Antibody Fv mutants against the S4 domain of tyrosine--tRNA ligase 1

The target is the S4 RNA-binding domain of tyrosine--tRNA ligase 1 from Enterococcus faecalis.

Target sequence (residues named without a prefix): KNIVDWLVDTEIEPSKRQAREDVSGGAISINGDRVTDLDFAVDPTQHFDGKFVVVRKGKKNYFLAKV

Starting Fv (heavy chain H:, light chain L:, each numbered sequentially): VH: EVQLVESGGGLVQPGGSLRLSCAASGFNMDNHLMNWVRQAPGKGLEWVGEIIKILPAVTTHYAESVKGRFTISRDDSKNSLYLQMNSLKTEDTAVYYCAREIINIWPYANPDRPFSPWGQGTTVTVSS VL: DIVMTQTPLSLSVTPGQPASISCKSSQSLLDPLGTNILNWVLQKPGQSPQRLIYEASNRASGVPDRFSGSGSGTDFTLKISRVEAEDVGVYYCMQDVDPNTFGQGTKLEIK

Folding the sequences together gives this model.
């Protein structure tokens, strides 16, 4: 699933438009890596019980999203 | 009581290395954003770098003036933060503080009036 | 880097009177959630810095109600409604957008 759809599905972003703006503007990091590619794929197939994807939106807001 | 205590400062020659420590008590550093901030004699505050550990992610960022020379790390068993300083310059002379930043982590409840402690600082002097 | 400009750089206040410190940033401090990521930090003489205000207007733990922050975007203000002797020190604004930068500081003295 691409990053834009995933951010909306997890409710981290309120809309695809906002998600595209935040990603392209450099506001989004996934597990510590800044992501600006709108086609970036979030891989849901890794299994760690209790594992989270850590999403940073800006600098001060961290979202723990289960995969 | 939440407390941060820096140590490891001292006198070092230009080009030398030094490791600073910051021991945390009263809280676990996991899920907290920790900073190093410095203050040169008679000058204002300057951010040095930051580290946050939210498993599986460990993320660091550095001020441009120290990038490539300074490394922030942690030792979970000691609940401690470190600043490894290499290739020191006279411009690195300062009091070095560690500090806990205020951040929001969702979906957790975030406090209304969070505590944001700073340590007492440790002095680094880089001089021939 | 985002430049933070404080005015005044020095302030002398009669006890019990209000004080106001301005901080202007070279770029907007709004984050993607619409929050102004602007902090005020006080360093009292001989002490470590302490955070007073985060997110432009929220008081940190232990900070008296006489301290208030306001502003948005690029213009921010710290107000002390009634200055007390314990308020002396240097006040810094600091942005946390990326990378962190501090203003030059405002020294507050009692006259």
């Amino acid at each position: 699933k691409n990053i834009v759809d995933w951010l909306v599905d997890t409710e981290i972003e309120p809309s695809k438009r906002q998600a595209r703006e935040d990603v392209s503007g450099g506001a989004i990091s996934i597990n510590g890596d800044r992501v600006t590619d709108l086609d970036f794929a979030v891989d849901p197939t890794q299994h760690f019980d209790g594992k989270f994807v850590v999403v940073r939106k800006g600098k001060k807001n961290y979202f723990l999203a289960k995969v | 009581e939440v407390q941060l205590v820096e140590s490891g400062g001292g006198l070092v020659q230009p080009g030398g290395s030094l490791r600073l420590s910051c021991a945390a008590s009263g809280f676990n550093m996991d899920n907290h954003l920790m900073n190093w901030v410095r203050q040169a004699p008679g000058k204002g505050l300057e951010w040095v770098g930051e580290i946050i550990k939210i498993l599986p992610a460990v993320t660091t960022h550095y001020a441009e003036s120290v990038k490539g020379r300074f490394t922030i790390s942690r030792d979970d068993s000691k609940n401690s933060l470190y600043l490894q300083m290499n290739s020191l310059k006279t411009e690195d002379t300062a009091v070095y503080y560690c500090a806990r930043e205020i951040i929001n982590i969702w979906p957790y409840a975030n406090p209304d009036r969070p505590f944001s402690p700073w340590g007492q600082g440790t002095t680094v002097t880089v001089s021939s | 880097d985002i430049v933070m400009t404080q005015t005044p750089l020095s302030l002398s206040v009669t006890p019990g009177q209000p004080a106001s410190i301005s901080c202007k940033s070279s770029q907007s401090l709004l984050d993607p959630l619409g929050t102004n990521i602007l902090n005020w930090v006080l360093q009292k003489p001989g002490q470590s810095p302490q955070r007073l205000i985060y997110e432009a207007s929220n008081r940190a733990s232990g900070v008296p109600d006489r301290f208030s922050g306001s502003g948005s975007g690029t213009d921010f203000t710290l107000k002390i409604s009634r200055v007390e002797a314990e308020d002396v020190g240097v006040y810094y604004c600091m942005q946390d957008v990326d990378p962190n930068t501090f203003g030059q500081g405002t020294k507050l003295e009692i006259k």

Every structure here is computed, and every binding outcome is inferred from those models rather than measured.

Mutant 1. H:P56S with H:I102Y is predicted to improve binding over the starting design. In CDR-H3, H:Tyr102 keeps the isoleucine's backbone hydrogen bond to target Lys60 and adds packing against that lysine. In CDR-H2, H:Pro56 only grazes Phe52 and Val54, and the serine only grazes Phe48, but the neighboring H:Leu55 now packs against Phe48 and Phe52. The contacts of H:Thr59 with Gly32, H:Ile103 with Lys60 and L:Asn100 with Lys59 drop away. The new ring may help, as may a loop freed from proline, but their effects cannot be separated. Both mutations enter the baseline.

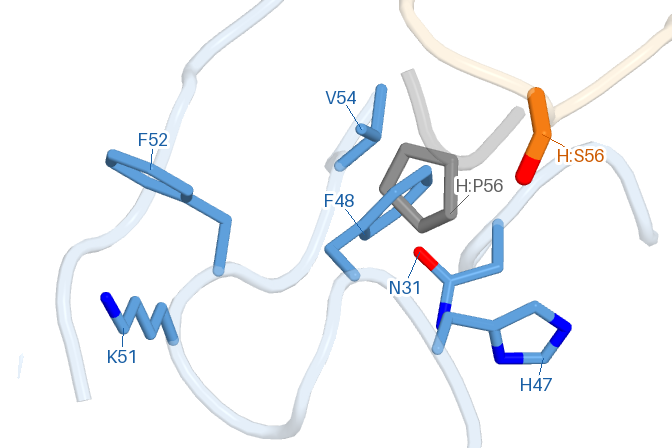
H:P56S near target Phe48, Phe52 and Val54, with the old side chain in gray, the new one in orange and target residues in blue. Only one of the repeated predictions is pictured each time, with dashes for its possible hydrogen bonds; only those that persist from model to model count as bonds in the text.

Mutant 2. H:A57T is predicted to impair binding. Alanine and threonine at this CDR-H2 position both rest against Asn31 in a target loop, so the contacts do not explain the result. A polar side chain that branches close to the backbone may fit poorly here. The baseline is unchanged.

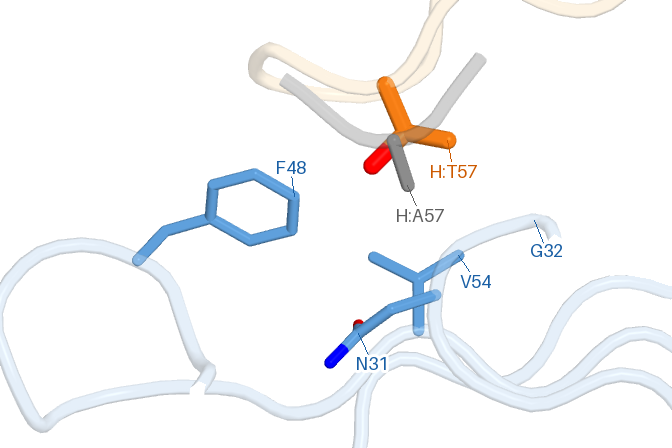
H:A57T with target Asn31, Gly32, Phe48 and Val54.

Mutant 3. Together, H:N104S and H:W106M are predicted to impair binding. Both CDR-H3 positions keep their backbone pairing with the target, H:104 with Lys60 and Tyr62, and H:106 with Tyr62 and Leu64. Methionine also meets Phe63 as tryptophan does. However, both side-chain hydrogen bonds to Asn61 disappear, along with the asparagine's packing there. Backbone pairing seems to need side-chain support, though neither mutation can be blamed alone. Neither is kept.

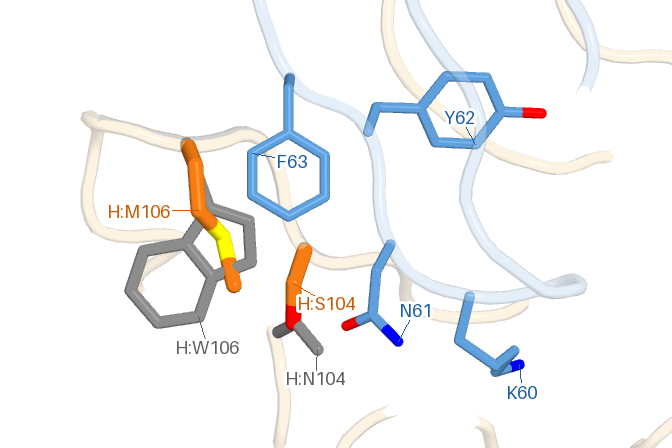
H:N104S and H:W106M with target Lys60, Asn61, Tyr62 and Phe63.

Mutant 4. H:I105V leaves predicted binding about the same. Valine is one carbon smaller than isoleucine but still reaches from CDR-H3 to Leu64 on the target strand, which apparently supplies enough hydrophobic contact. The baseline retains isoleucine.

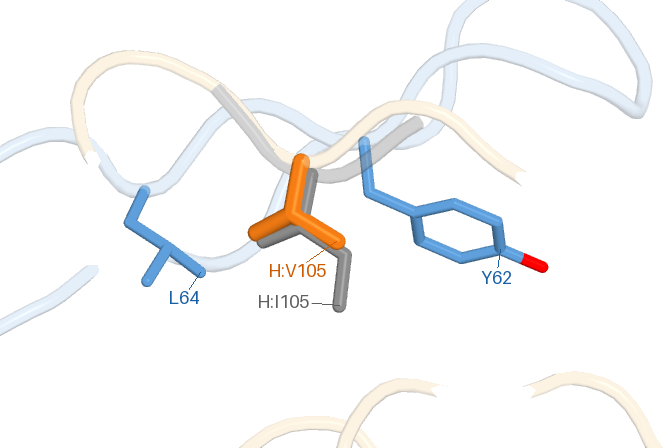
H:I105V with target Tyr62 and Leu64.

Mutant 5. H:I105A is predicted to impair binding. Alanine gives up the packing against Leu64 and merely brushes Tyr62, while the adjacent H:Trp106 loses its hydrogen bond to Asn61. Set beside valine, this suggests that the position needs some minimum of nonpolar bulk, perhaps also to steady its neighbor. The mutation is dropped.

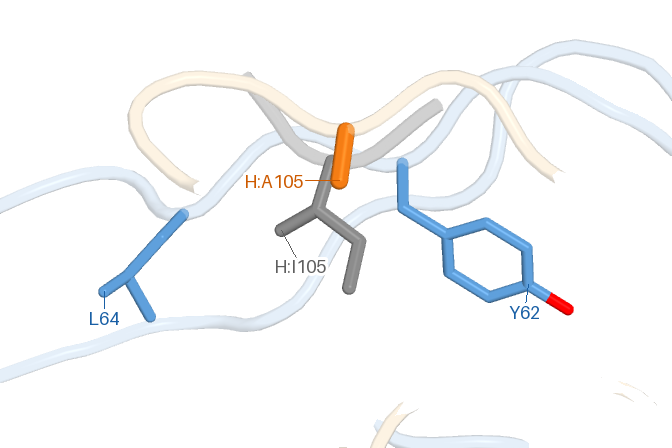
H:I105A with target Tyr62 and Leu64.

Mutant 6. The pair L:L33I and L:D96P is predicted to impair binding severely. In the baseline, L:Leu33 of CDR-L1 lies against Lys57 and Asn61, and L:Asp96 of CDR-L3 forms salt bridges with Lys59 and Lys60. The mutant cannot be placed reliably on the target, so its contacts are unknown. Proline removes a charge that complements those lysines and may distort the loop, but the change at L:33 could also contribute. The baseline stands.

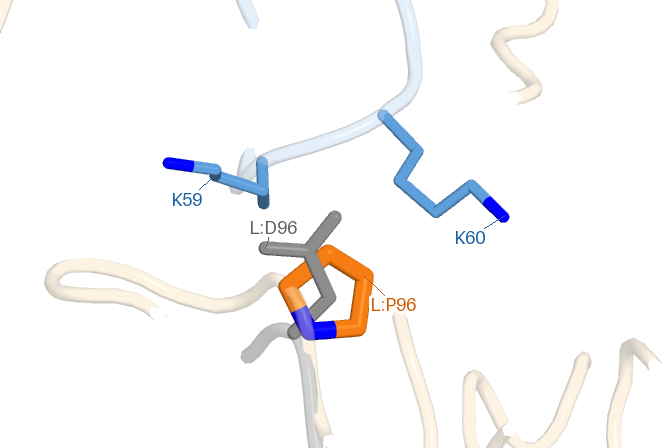
L:D96P with target Lys59 and Lys60.

Mutant 7. Combining H:N104R with H:W106G is predicted to impair binding greatly. The original residues pair with the target backbone between Lys60 and Leu64 and both hydrogen-bond to Asn61, whereas the mutant gives no trustworthy complex to inspect. Glycine removes the ring that covers Phe63 and probably loosens CDR-H3, and arginine brings positive charge toward a lysine-rich surface. Either could be responsible, and both are discarded.

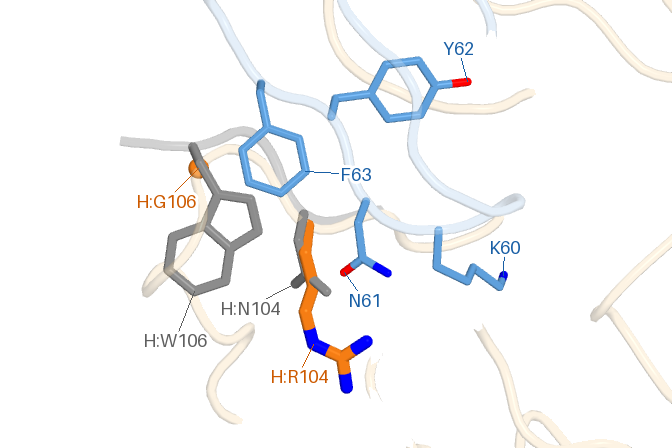
H:N104R and H:W106G with target Lys60, Asn61, Tyr62 and Phe63.

Mutant 8. With H:I52T and L:L33E, predicted binding is essentially unchanged. H:Thr52 in CDR-H2 packs against Tyr62 as isoleucine does. L:Glu33 preserves the leucine's contacts with Lys57 and Asn61 and adds a salt bridge to Lys57. Elsewhere, H:Ala57 gains contact with Val54 and H:Ile103 with Lys60. These additions bring no net benefit, possibly because the more polar side chains cost more to strip of water. Neither mutation is carried forward.

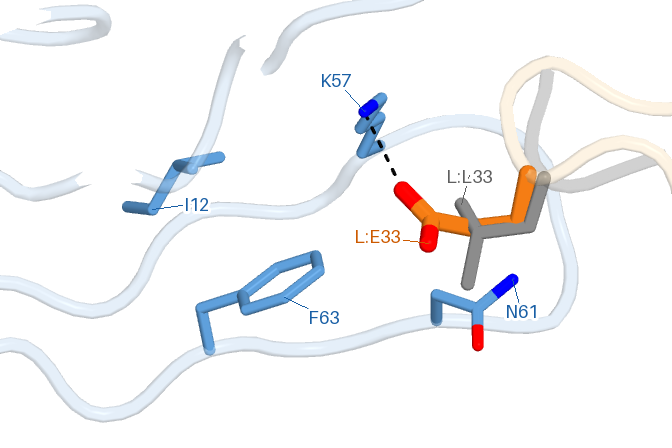
L:L33E with target Ile12, Lys57, Asn61 and Phe63.

Mutant 9. H:S56G plus H:I105W makes little difference to predicted binding. Glycine loses the serine's faint contact with Phe48. Tryptophan trades the isoleucine's partner, Leu64, for Val54 and Tyr62, and H:Trp106 gains packing against Asn61. Meanwhile H:Ile54 loses Val54 and H:Leu55 loses Phe52, so the large ring may simply take over surface that CDR-H2 already covers. The baseline stays as it is.

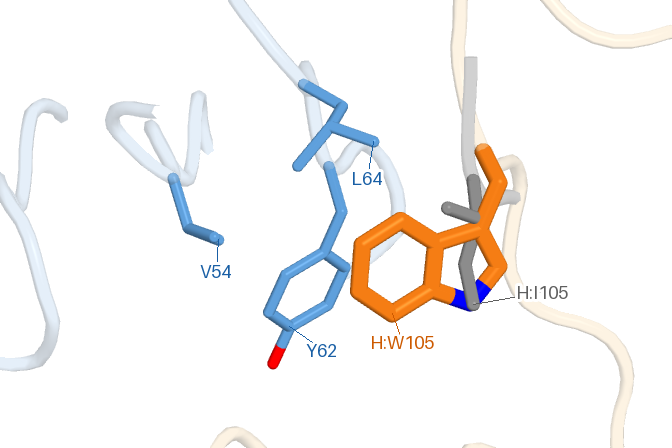
H:I105W with target Val54, Tyr62 and Leu64.

Mutant 10. H:L55G is predicted to impair binding. This CDR-H2 leucine sits against a hydrophobic patch made of Phe48, Phe52 and Val54, and glycine makes no lasting contact with the target. Uncovering the patch is the likely cost, perhaps along with added loop flexibility. Leucine stays.

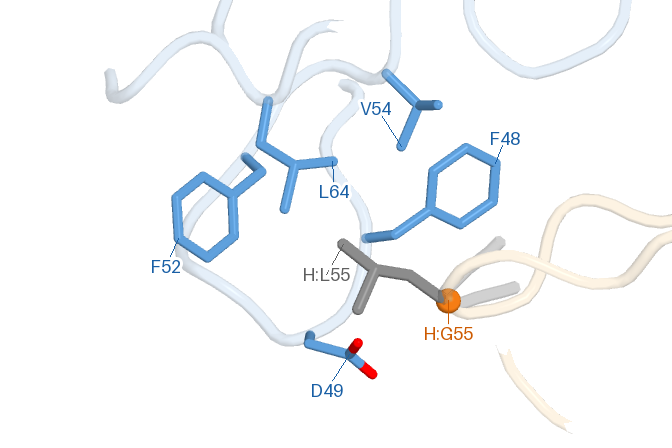
H:L55G with target Phe48, Phe52 and Val54.

Mutant 11. H:I52L is predicted to be roughly neutral for binding. Both isomers lie against Tyr62, as does the threonine in mutant 8, which suggests that this contact is not sensitive to exact shape. The baseline keeps isoleucine.

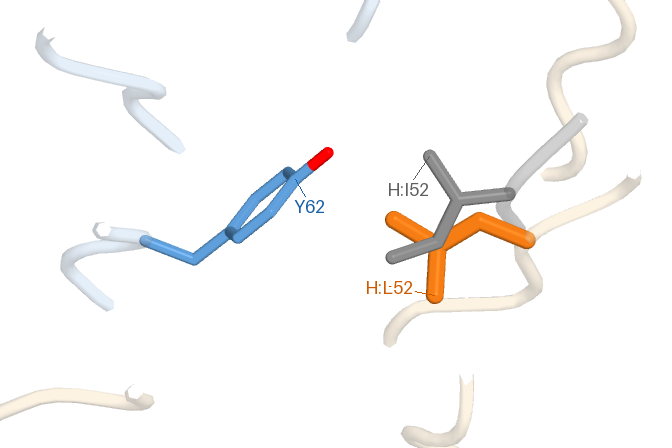
H:I52L with target Tyr62.

Mutant 12. H:A57L is predicted to improve binding. Where alanine packs only against Asn31, leucine also reaches Gly32, Phe48 and Val54, extending CDR-H2 over the patch that H:Leu55 contacts. Threonine gains none of these contacts in mutant 2, so the benefit probably comes from longer nonpolar reach. The mutation joins the baseline.

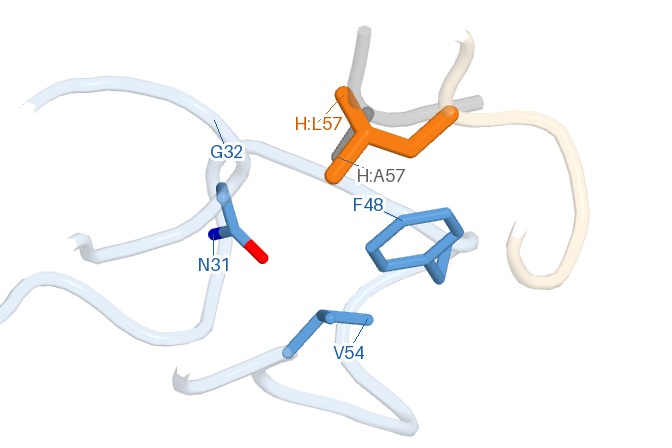
H:A57L with target Asn31, Gly32, Phe48 and Val54.

Mutant 13. After L:D96E, predicted binding holds about level. Aspartate packs and forms salt bridges with both Lys59 and Lys60, while the longer glutamate engages only Lys60. A negative charge beside this target loop may matter more than its exact pairing. Aspartate is retained.

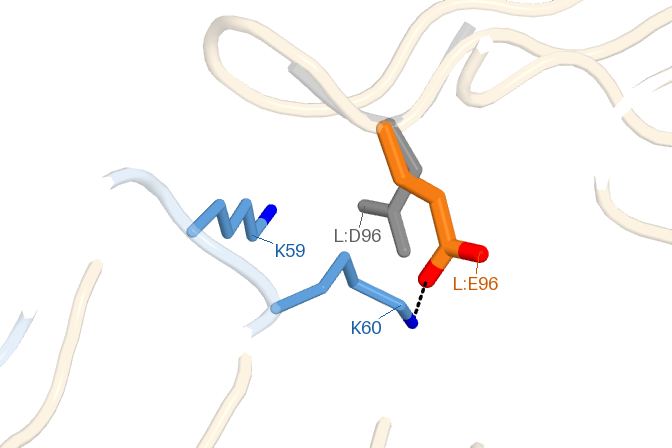
L:D96E with target Lys59 and Lys60.

Mutant 14. H:N104Y is predicted to improve binding. The backbone hydrogen bonds to Lys60 and Tyr62 persist, and the asparagine's hydrogen bond to Asn61 gives way to tyrosine packing against Lys60 and Asn61. L:Asp31 also loses its hydrogen bond to Asn61. A broad aromatic face, well suited to a lysine's aliphatic stem, apparently outweighs those polar contacts. This mutant becomes the baseline.

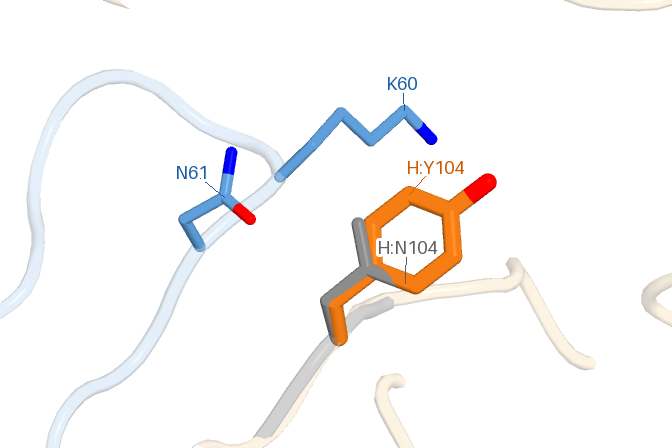
H:N104Y with target Lys60 and Asn61.

Mutant 15. H:Y102H together with H:Y104R is predicted to impair binding sharply. The backbone hydrogen bonds survive at both positions, but the tyrosines' packing against Lys60 and Asn61 is gone, as is the hydrogen bond from H:Trp106 to Asn61. Regained contacts of H:Ile103 with Lys60, L:Asp31 with Asn61 and L:Asn100 with Lys59 do not compensate. Lost aromatic cover and charge repulsion are plausible causes, although H:Arg104 is never tested alone. Neither mutation is kept.

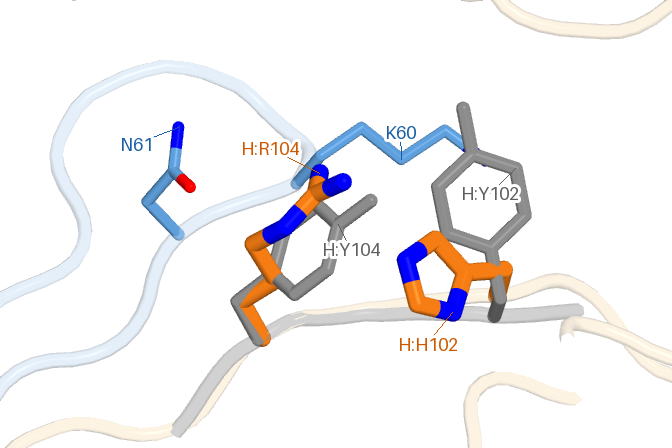
H:Y102H and H:Y104R with target Lys60 and Asn61.

The best design overall is mutant 14, which carries H:P56S, H:A57L, H:I102Y and H:N104Y. It is predicted to bind far better than the starting Fv, and its interface is modelled with confidence.

Final sequence: VH: EVQLVESGGGLVQPGGSLRLSCAASGFNMDNHLMNWVRQAPGKGLEWVGEIIKILSLVTTHYAESVKGRFTISRDDSKNSLYLQMNSLKTEDTAVYYCAREYIYIWPYANPDRPFSPWGQGTTVTVSS VL: DIVMTQTPLSLSVTPGQPASISCKSSQSLLDPLGTNILNWVLQKPGQSPQRLIYEASNRASGVPDRFSGSGSGTDFTLKISRVEAEDVGVYYCMQDVDPNTFGQGTKLEIK

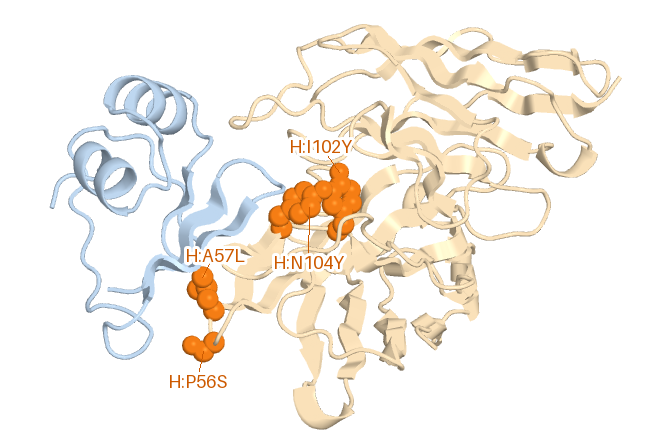
The final complex, with the target in pale blue, the binder in pale orange and the side chains that differ from the start as orange spheres.

Against this target, the predictions favor a CDR-H3 that pairs its backbone with Lys60, Tyr62 and Leu64 and covers that stretch with aromatic side chains: H:Tyr102, H:Tyr104 and H:Trp106. H:105 appears to need a hydrophobic residue at least as large as valine. In CDR-H2, leucines at H:55 and H:57 suit the patch of Phe48, Phe52 and Val54, while H:52 is more permissive. Acidic side chains at H:50, H:101 and L:96 complement Arg56, Lys59 and Lys60, though only L:96 is varied here.

The predictions disfavor stripping the side chain from H:55 or H:105, and placing threonine at H:57. On the evidence of paired mutations only, they also warn against arginine at H:104, proline at L:96 and replacing H:Trp106. Overall, they favor broader nonpolar and aromatic packing around intact backbone pairing, with the target's lysines still matched by negative charge.